Substitutions in a minibinder against a DUF302 protein

The target is a DUF302 domain-containing protein from Halomonas sp.

Target sequence: MSWLLEALREAVEAEGMFIVTEAGPTEAAANRGVVIPGNRVIGVFRNDYAVEILRLSVPAMVEAPIRFYVTENEDGSATPSWKTPSHVLAPYLEEGGDALAEIGHELDAVFDAIAHRAVERID

Starting binder sequence: SLSDAELAASRERFVANILGPAESRFRIRSVRFEGDRWRKRLRHRRTGRRLNIVKEELPGGPGSDTRPR

Computed backbone of the complex, before any changes:
């Protein structure tokens, strides 16, 4: 799964976004003698989107950074997964209105592009 | 908000990206739409690496009444 993490990190940056958080229990668990499959959360962010969201719904910012999730399966396959930004922001649309929905859809396309670029980088 | 037609078109694009630049390098094993989860399973033709792309879409598109009840 390191090959997927590498491709994903490069794809985030190539699409003009930033990784602001990475976290996962696998290494910390191993340091305690507990072995689990690879598991990592990748937080994707860009300040201009964050400021636009804040102007529309401060509570929506609790969802930032919006994340890719990378897991390792028992059969050796790797899984990048994500909730779409429009899905993530949906609970806040009564407050944020159509403008927040549009930001969600813009970010949906960005996340799609990141995922497809990551696949293109995998050997 | 996506209409039903726009949601169908988005799903078609998710399937059609099977035919994008990565097509020559990956064998597509399956594409599944399991409620709000869209799953594409790929295998790299040279390395044999297996990839399970999972996207969780807003159910029925924006404005759909498919949220948990």
């Amino acid at each position: 799964m390191s090959w997927l993490l590498e491709a994903l990190r490069e794809a985030v940056e190539a699409e003009g976004m930033f990784i602001v958080t990475e976290a996962g229990p696998t290494e910390a668990a191993a340091n305690r003698g507990v072995v689990i499959p690879g598991n990592r959360v990748i937080g994707v962010f860009r300040n201009d989107y964050a400021v636009e969201i804040l102007r529309l719904s401060v509570p929506a910012m609790v969802e930032a950074p919006i994340r890719f999730y990378v897991t390792e399966n028992e059969d050796g396959s790797a899984t990048p997964s994500w909730k779409t930004p429009s899905h993530v922001l949906a609970p806040y649309l009564e407050e944020g209105g159509d403008a927040l929905a549009e930001i969600g859809h813009e970010l949906d396309a960005v996340f799609d592009a990141i995922a497809h670029r990551a696949v293109e980088r995998i050997d | 908000s996506l209409s039903d037609a726009e949601l169908a078109a988005s799903r078609e694009r998710f399937v059609a990206n099977i035919l994008g630049p990565a097509e020559s390098r990956f064998r597509i094993r399956s594409v599944r739409f399991e409620g709000d989860r869209w799953r594409k399973r790929l295998r790299h033709r040279r390395t044999g690496r297996r990839l399970n792309i999972v996207k969780e879409e807003l159910p029925g598109g924006p404005g759909s009444d498919t949220r948990p009840r």

All structures and binding outcomes here are computer predictions, not measurements.

1. Do Leu42→Met, Arg50→Lys, Leu51→Phe and Ile53→Val together improve affinity? Leu42 grazes the target's Val119, Arg50 salt-bridges its Asp75, Leu51 nestles among its Trp3, Leu4, Val119 and Ile122, and Ile53 meets its Trp82. No, predicted affinity is far poorer, and the starting binder remains the parent sequence. No reliable complex emerges. Phenylalanine may crowd the leucine's site, but this step isolates no substitution.

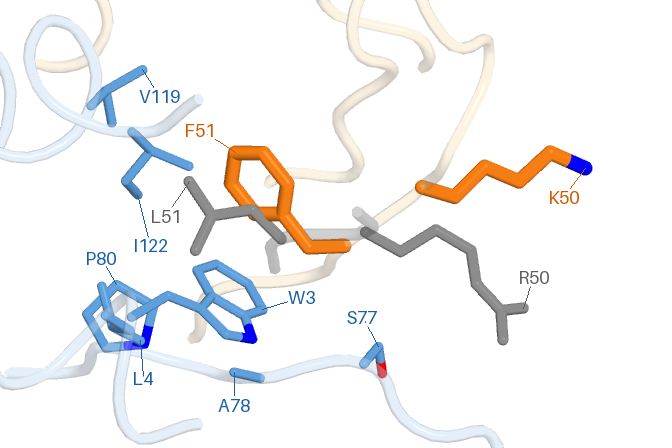
Leu51→Phe and Arg50→Lys overlaid on the parent pose near target Trp3, Leu4, Ser77 and Ile122, with old side chains gray, new ones orange and target residues blue. Only one of the repeated predictions is pictured each time, with dashes for its possible hydrogen bonds; only those that persist from model to model count as bonds in the text.

2. Is Leu58→Arg, at a loop leucine touching target His87 and Ala90, bad news? Neither good nor bad: predicted binding is similar, and the parent stays. The arginine finds no lasting partner, and contacts around target Asp123 rearrange, suggesting that the leucine's packing contributes little.

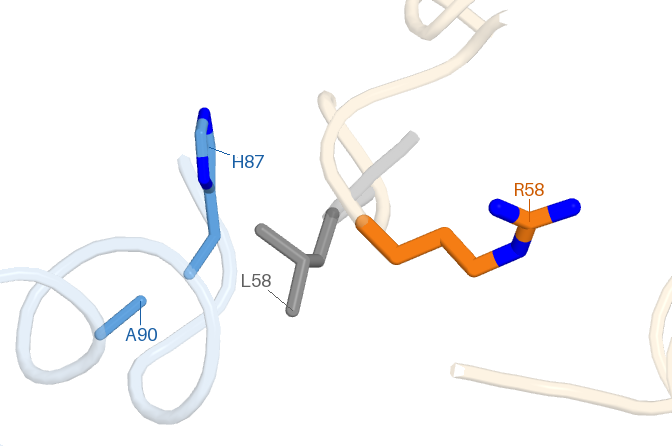
Leu58→Arg beside target His87 and Ala90.

3. What's the verdict on Phe26→Met, Thr47→Leu, Arg50→Gln and Glu57→Thr? On the target, Phe26 covers Val119 and Ile122, Thr47 hydrogen-bonds to Asp123's backbone, Arg50 pairs with Asp75, and Glu57 touches Thr84. Unfavorable, with far weaker predicted binding. The variant cannot be placed with confidence, perhaps because it gives up an aromatic ring, a hydroxyl and a paired charge at once.

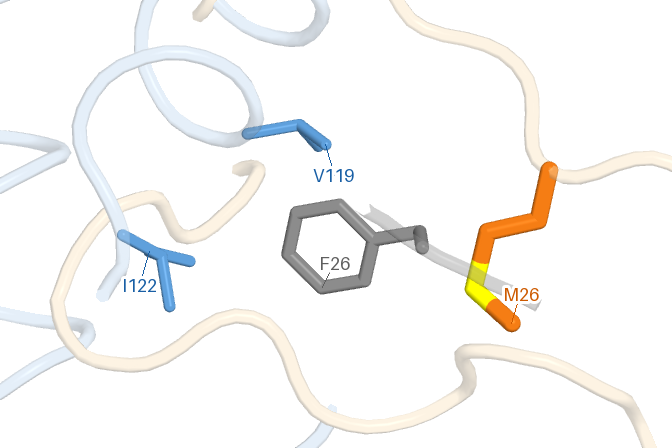
Phe26→Met overlaid on the parent pose beside target Val119 and Ile122.

4. Would dropping the variant with Glu23→Ser, Asn52→Asp, Ile53→Val and Lys55→Ile mean missing a better binder? Glu23 has no stable contact, Asn52 hydrogen-bonds to target Ser77, Ala78 and Thr79, Ile53 and Lys55 touch target Trp82, and Lys55 salt-bridges target Asp112. No, drop it; predicted binding declines. Ser23 reaches target Glu120 and packing against Trp82 survives, but Asp52 loses the hydrogen bonds, and the salt bridges to target Asp112 and Asp75 vanish. These polar losses plausibly explain the decline.

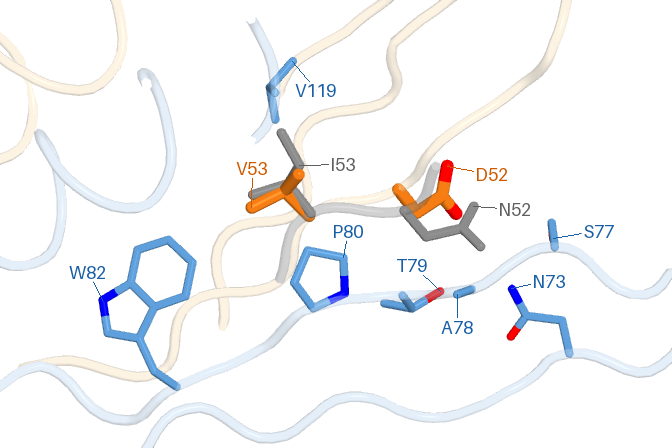
Asn52→Asp and Ile53→Val with target Ser77, Thr79, Pro80 and Trp82.

5. Would Asn52→Trp alone, replacing the amide that bonds to target Ser77 and Thr79, be a gain or a loss? A large predicted loss. No dependable pose is found. The bulky ring probably cannot reproduce those bonds and may obstruct the pairing of binder and target strands.

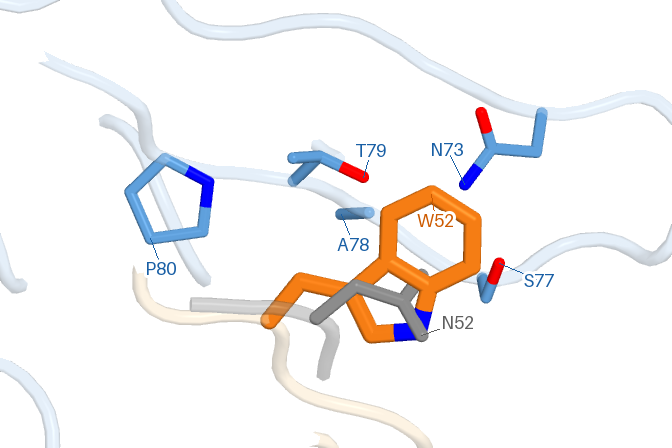
Asn52→Trp overlaid on the parent pose near target Ser77, Ala78 and Thr79.

6. What is the net effect of Phe26→His, changing the ring that rests against target Val119 and Ile122? A large net loss in predicted binding. No convincing complex forms in the model. Histidine is aromatic too, but is likely too small and polar for this hydrophobic patch.

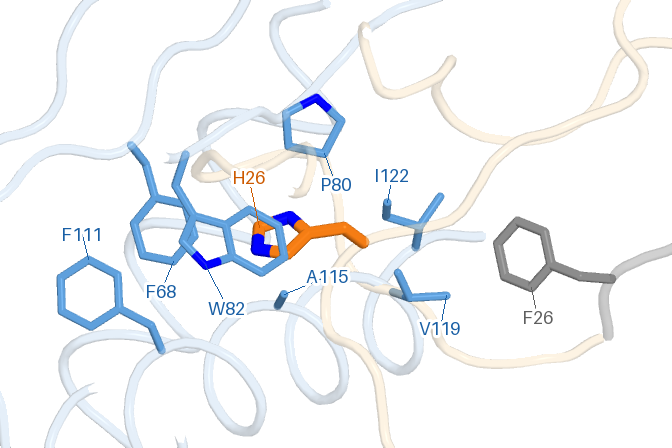
Phe26→His overlaid on the parent pose near target Pro80, Trp82, Val119 and Ile122.

7. Does Lys40→Ala, at a strand position with no lasting target contact, give better affinity than the parent sequence has? Yes, far better predicted affinity, and Ala40 is carried forward. The alanine makes no contact either, but binder Ile18 now meets target Trp82 and Asp112 and hydrogen-bonds through its backbone to target His116, while binder Leu51 leaves target Val119. Removing a long, charged side chain may let the binder's helix settle against the target.

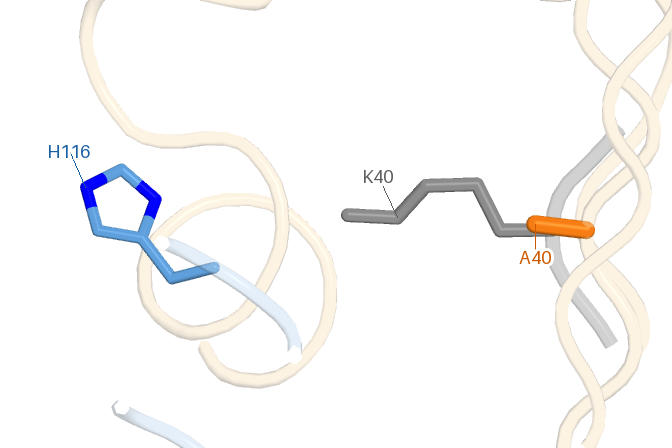
Lys40→Ala with target His116.

8. Are Ile18→Thr, Arg46→Asp, Ile53→Val and Pro59→Ala bad news? Ile18 has the contacts just described, Arg46 salt-bridges target Asp123, Ile53 touches target Pro80 and Trp82, and Pro59 meets target His87. Yes, predicted binding weakens. Thr18 keeps Trp82 and hydrogen-bonds to target Asp112, but Val53 loses Pro80, and Asp46 and Ala59 disengage. Reversing a charge near Asp123 is one possible cause.

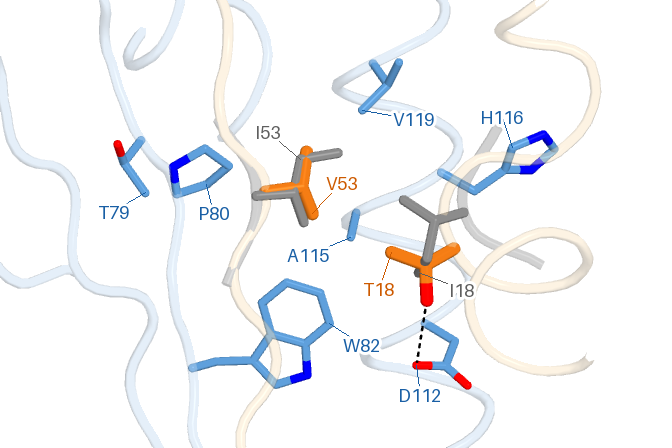
Ile18→Thr and Ile53→Val with target Pro80, Trp82, Asp112 and His116.

9. What's the verdict on Leu58→Arg in the Ala40 parent, where the leucine touches target His87? Neutral: predicted binding is about unchanged, so leucine stays. This time arginine lies against target His87 and Ala90, its long stem perhaps standing in for leucine.

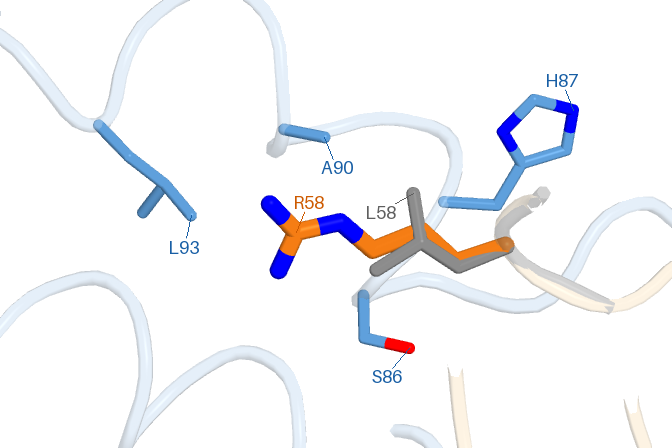
Leu58→Arg with target Ser86, His87, Ala90 and Leu93.

10. Would passing over Asp36→Asn, at a loop residue without a regular target partner, mean missing a better binder? No, it is predicted to bind about the same. Asn36 only brushes target His87, so the charge here probably matters little.

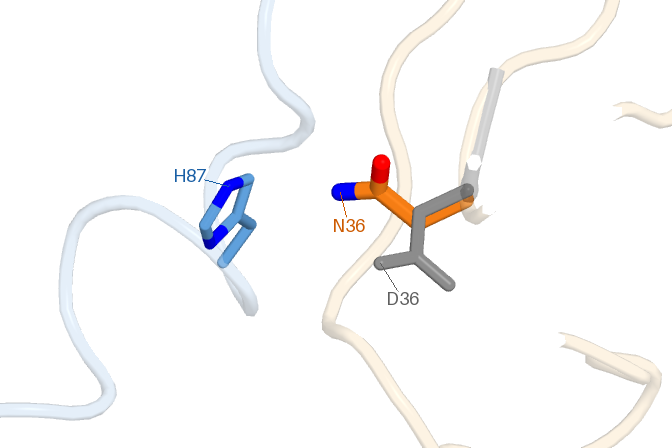
Asp36→Asn near target His87.

11. Would Val31→Ile, at a strand position off the interface, be a gain or a loss? Neither, by prediction, and valine stays. Binder Ile18 picks up target Ala115, but Ile31 remains out of contact, its extra methyl group apparently offering the target nothing.

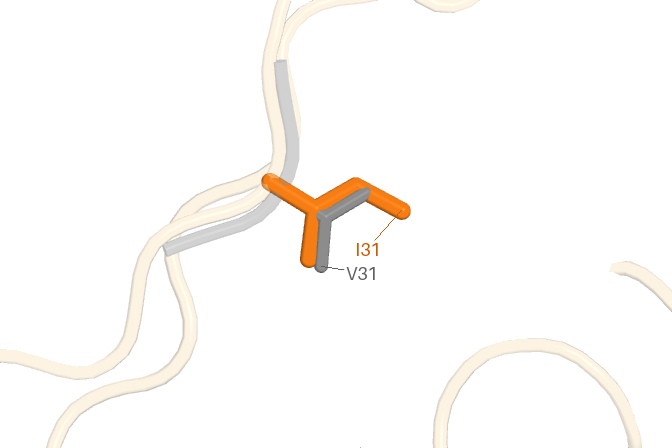
Val31→Ile, with no target residue near enough to draw.

12. What is the net effect of Leu19→Lys, Ala22→Glu, Leu58→Thr and Pro59→Glu? Leu19's backbone bonds to target His116, Ala22 touches target Glu120, and Leu58 and Pro59 lean on target His87. A net loss in predicted binding. Thr58 keeps His87 but Glu59 does not, Lys19 only skims His116, and Glu22 sits near the like-charged Glu120. Binder Ile18 loses its contacts as its neighbor Asn17 engages, so repulsion may be shifting the helix.

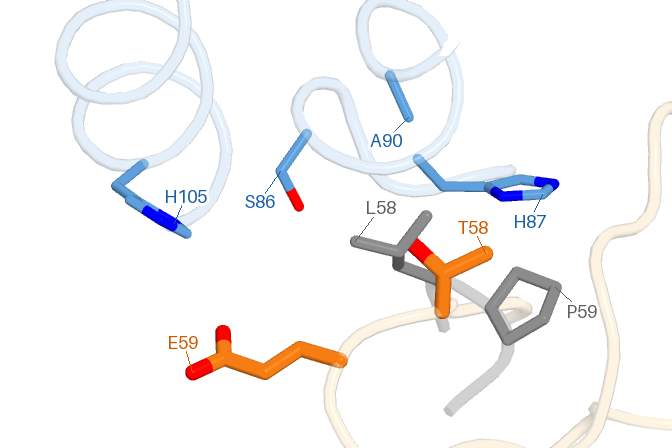
Leu58→Thr and Pro59→Glu with target Ser86, His87, Ala90 and His105.

13. Does Gly60→Ala, at a loop glycine with no stable target contact, improve affinity? No, predicted affinity is about equal, and glycine stays. Alanine makes no contact either, presumably lying too far out to matter.

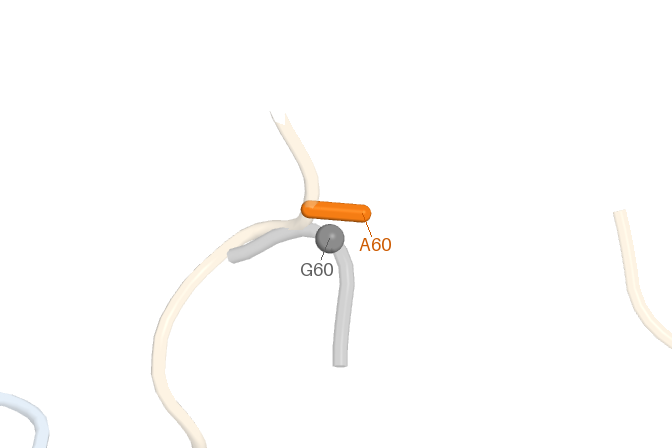
Gly60→Ala, with no target residue near enough to draw.

14. Are Leu19→Gln, Arg50→Thr, Glu57→Gln and Leu58→Val bad news? On the target, Leu19's backbone bonds to His116, Arg50 salt-bridges Asp75, Glu57 grazes Thr84 and His87, and Leu58 rests on His87. Yes, modelled binding is weaker. Gln57 and Val58 preserve the old contacts, and Thr50 keeps the backbone bond to target Ala78 but loses the salt bridge. Gln19 and binder Ile18 disengage as Asn17 moves in. The missing charge, the altered helix contacts or both could be responsible.

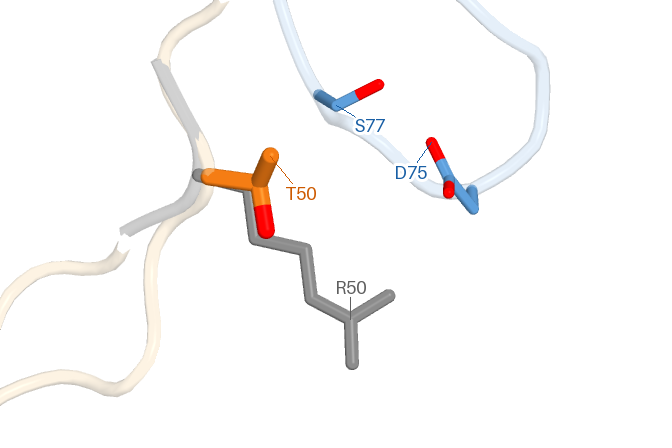
Arg50→Thr with target Asp75 and Ser77.

15. What's the verdict on Leu58→Ala, which trims the side chain lying against target His87? Neutral in predicted binding, so the parent stands. Even alanine reaches His87, suggesting that bulk is unnecessary here.

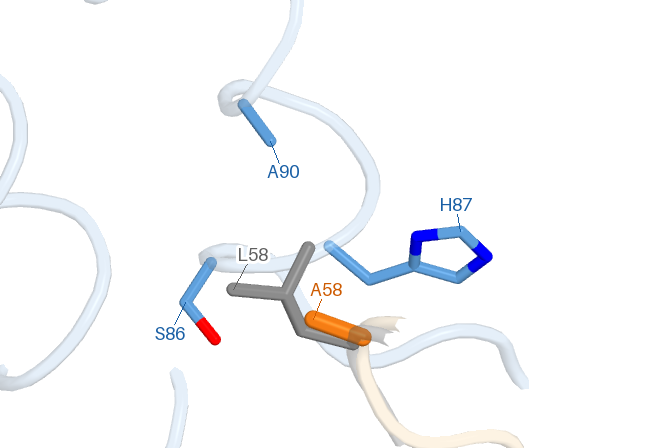
Leu58→Ala with target Ser86, His87 and Ala90.

16. Would skipping the combination of Arg49→Met, Ile53→Val, Val54→Met and Glu57→Arg mean missing a better binder? Arg49 touches target Trp3 and bonds to the backbone of target Asp123. Ile53 meets target Pro80 and Trp82, Val54 pairs with their backbones while touching target Thr79 and Ser81, and Glu57 grazes target Thr84 and His87. No, predicted binding declines sharply. There is no trustworthy pose to inspect, though losing Arg49's bond or the strand-favoring Val54 could unsettle the interface.

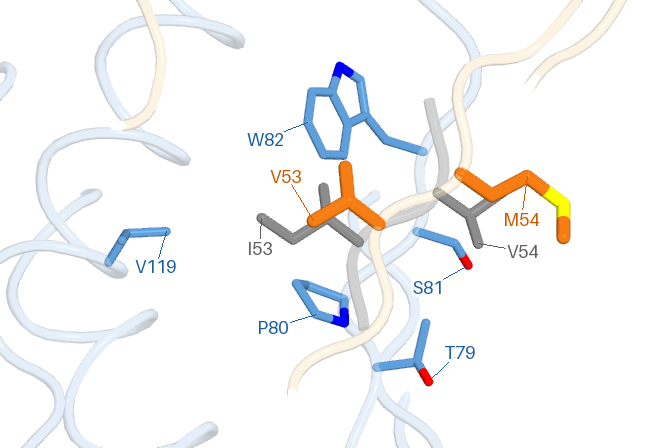
Val54→Met and Ile53→Val overlaid on the parent pose near target Thr79, Pro80, Ser81 and Trp82.

17. Would Ile53→Val alone, shortening the side chain against target Pro80 and Trp82, be a gain or a loss? Neither is predicted, and isoleucine stays. Valine retains Trp82, and binder Leu51 regains target Val119. Either branched residue seems adequate, so the earlier losses that included Val53 probably involved its companion substitutions.

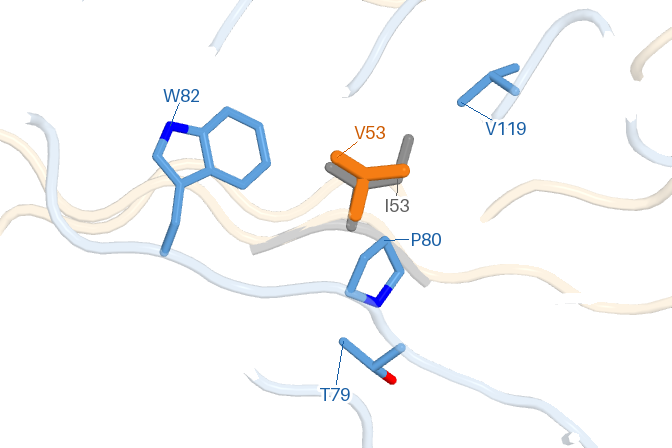
Ile53→Val with target Thr79, Pro80, Trp82 and Val119.

18. What is the net effect of Gly20→Ala, Arg29→Leu, Asp36→Asn and Leu58→Arg? Gly20 skims target His116, Arg29 and Asp36 lack lasting target partners, and Leu58 touches target His87. A net gain in predicted binding, and all four are kept. Ala20 and Leu29 make no steady contact, Asn36 brushes His87, and Arg58 lies against target His87 and Ala90. In the binder's helix, Ile18 and Leu19 give up some contacts, while Asn17, Pro21 and Arg25 gain target Asp112, His116 and Val119, respectively. Asn36 and Arg58 were each neutral alone, so the gain may come from helix-favoring Ala20, from Leu29 or from the combination.

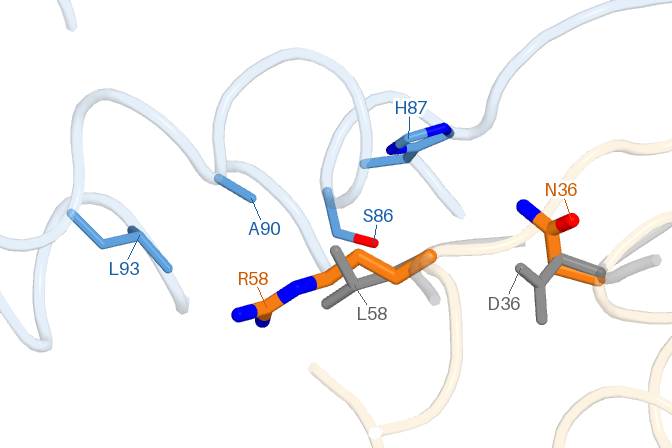
Leu58→Arg and Asp36→Asn with target Ser86, His87, Ala90 and Leu93.

The best design overall carries Gly20→Ala, Arg29→Leu, Asp36→Asn, Lys40→Ala and Leu58→Arg. Its interface is modelled with confidence, and it is predicted to bind far better than the starting binder.

Final sequence: SLSDAELAASRERFVANILAPAESRFRILSVRFEGNRWRARLRHRRTGRRLNIVKEERPGGPGSDTRPR

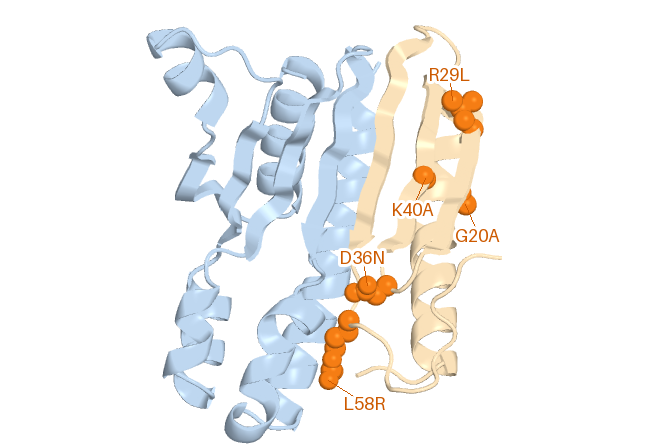
The final complex, with the target pale blue, the binder pale orange and side chains that differ from the start as orange spheres.

The predictions favor a binder strand, Arg50 to Glu56, that pairs backbone to backbone with target Ala78 to Thr84, with a small, neutral amide at position 52 for target Ser77 and Thr79. Beside it they favor hydrophobic side chains: Phe26 against target Val119 and Ile122, Leu51 against target Trp3 and Leu4, and isoleucine or valine at 53 against target Trp82. Positive charges appear to suit the target's aspartates, with Arg50 at Asp75, Lys55 at Asp112, and Arg25 and Arg46 at Asp123, although none was changed alone. Alanine is strongly preferred to lysine at binder position 40, apparently by helping the helix engage, whereas position 58 accepts leucine, arginine or alanine.

The predictions argue most clearly against histidine at 26 and tryptophan at 52. Less certainly, they also disfavor removing the salt bridges or placing acidic side chains near target Glu120 and Asp123.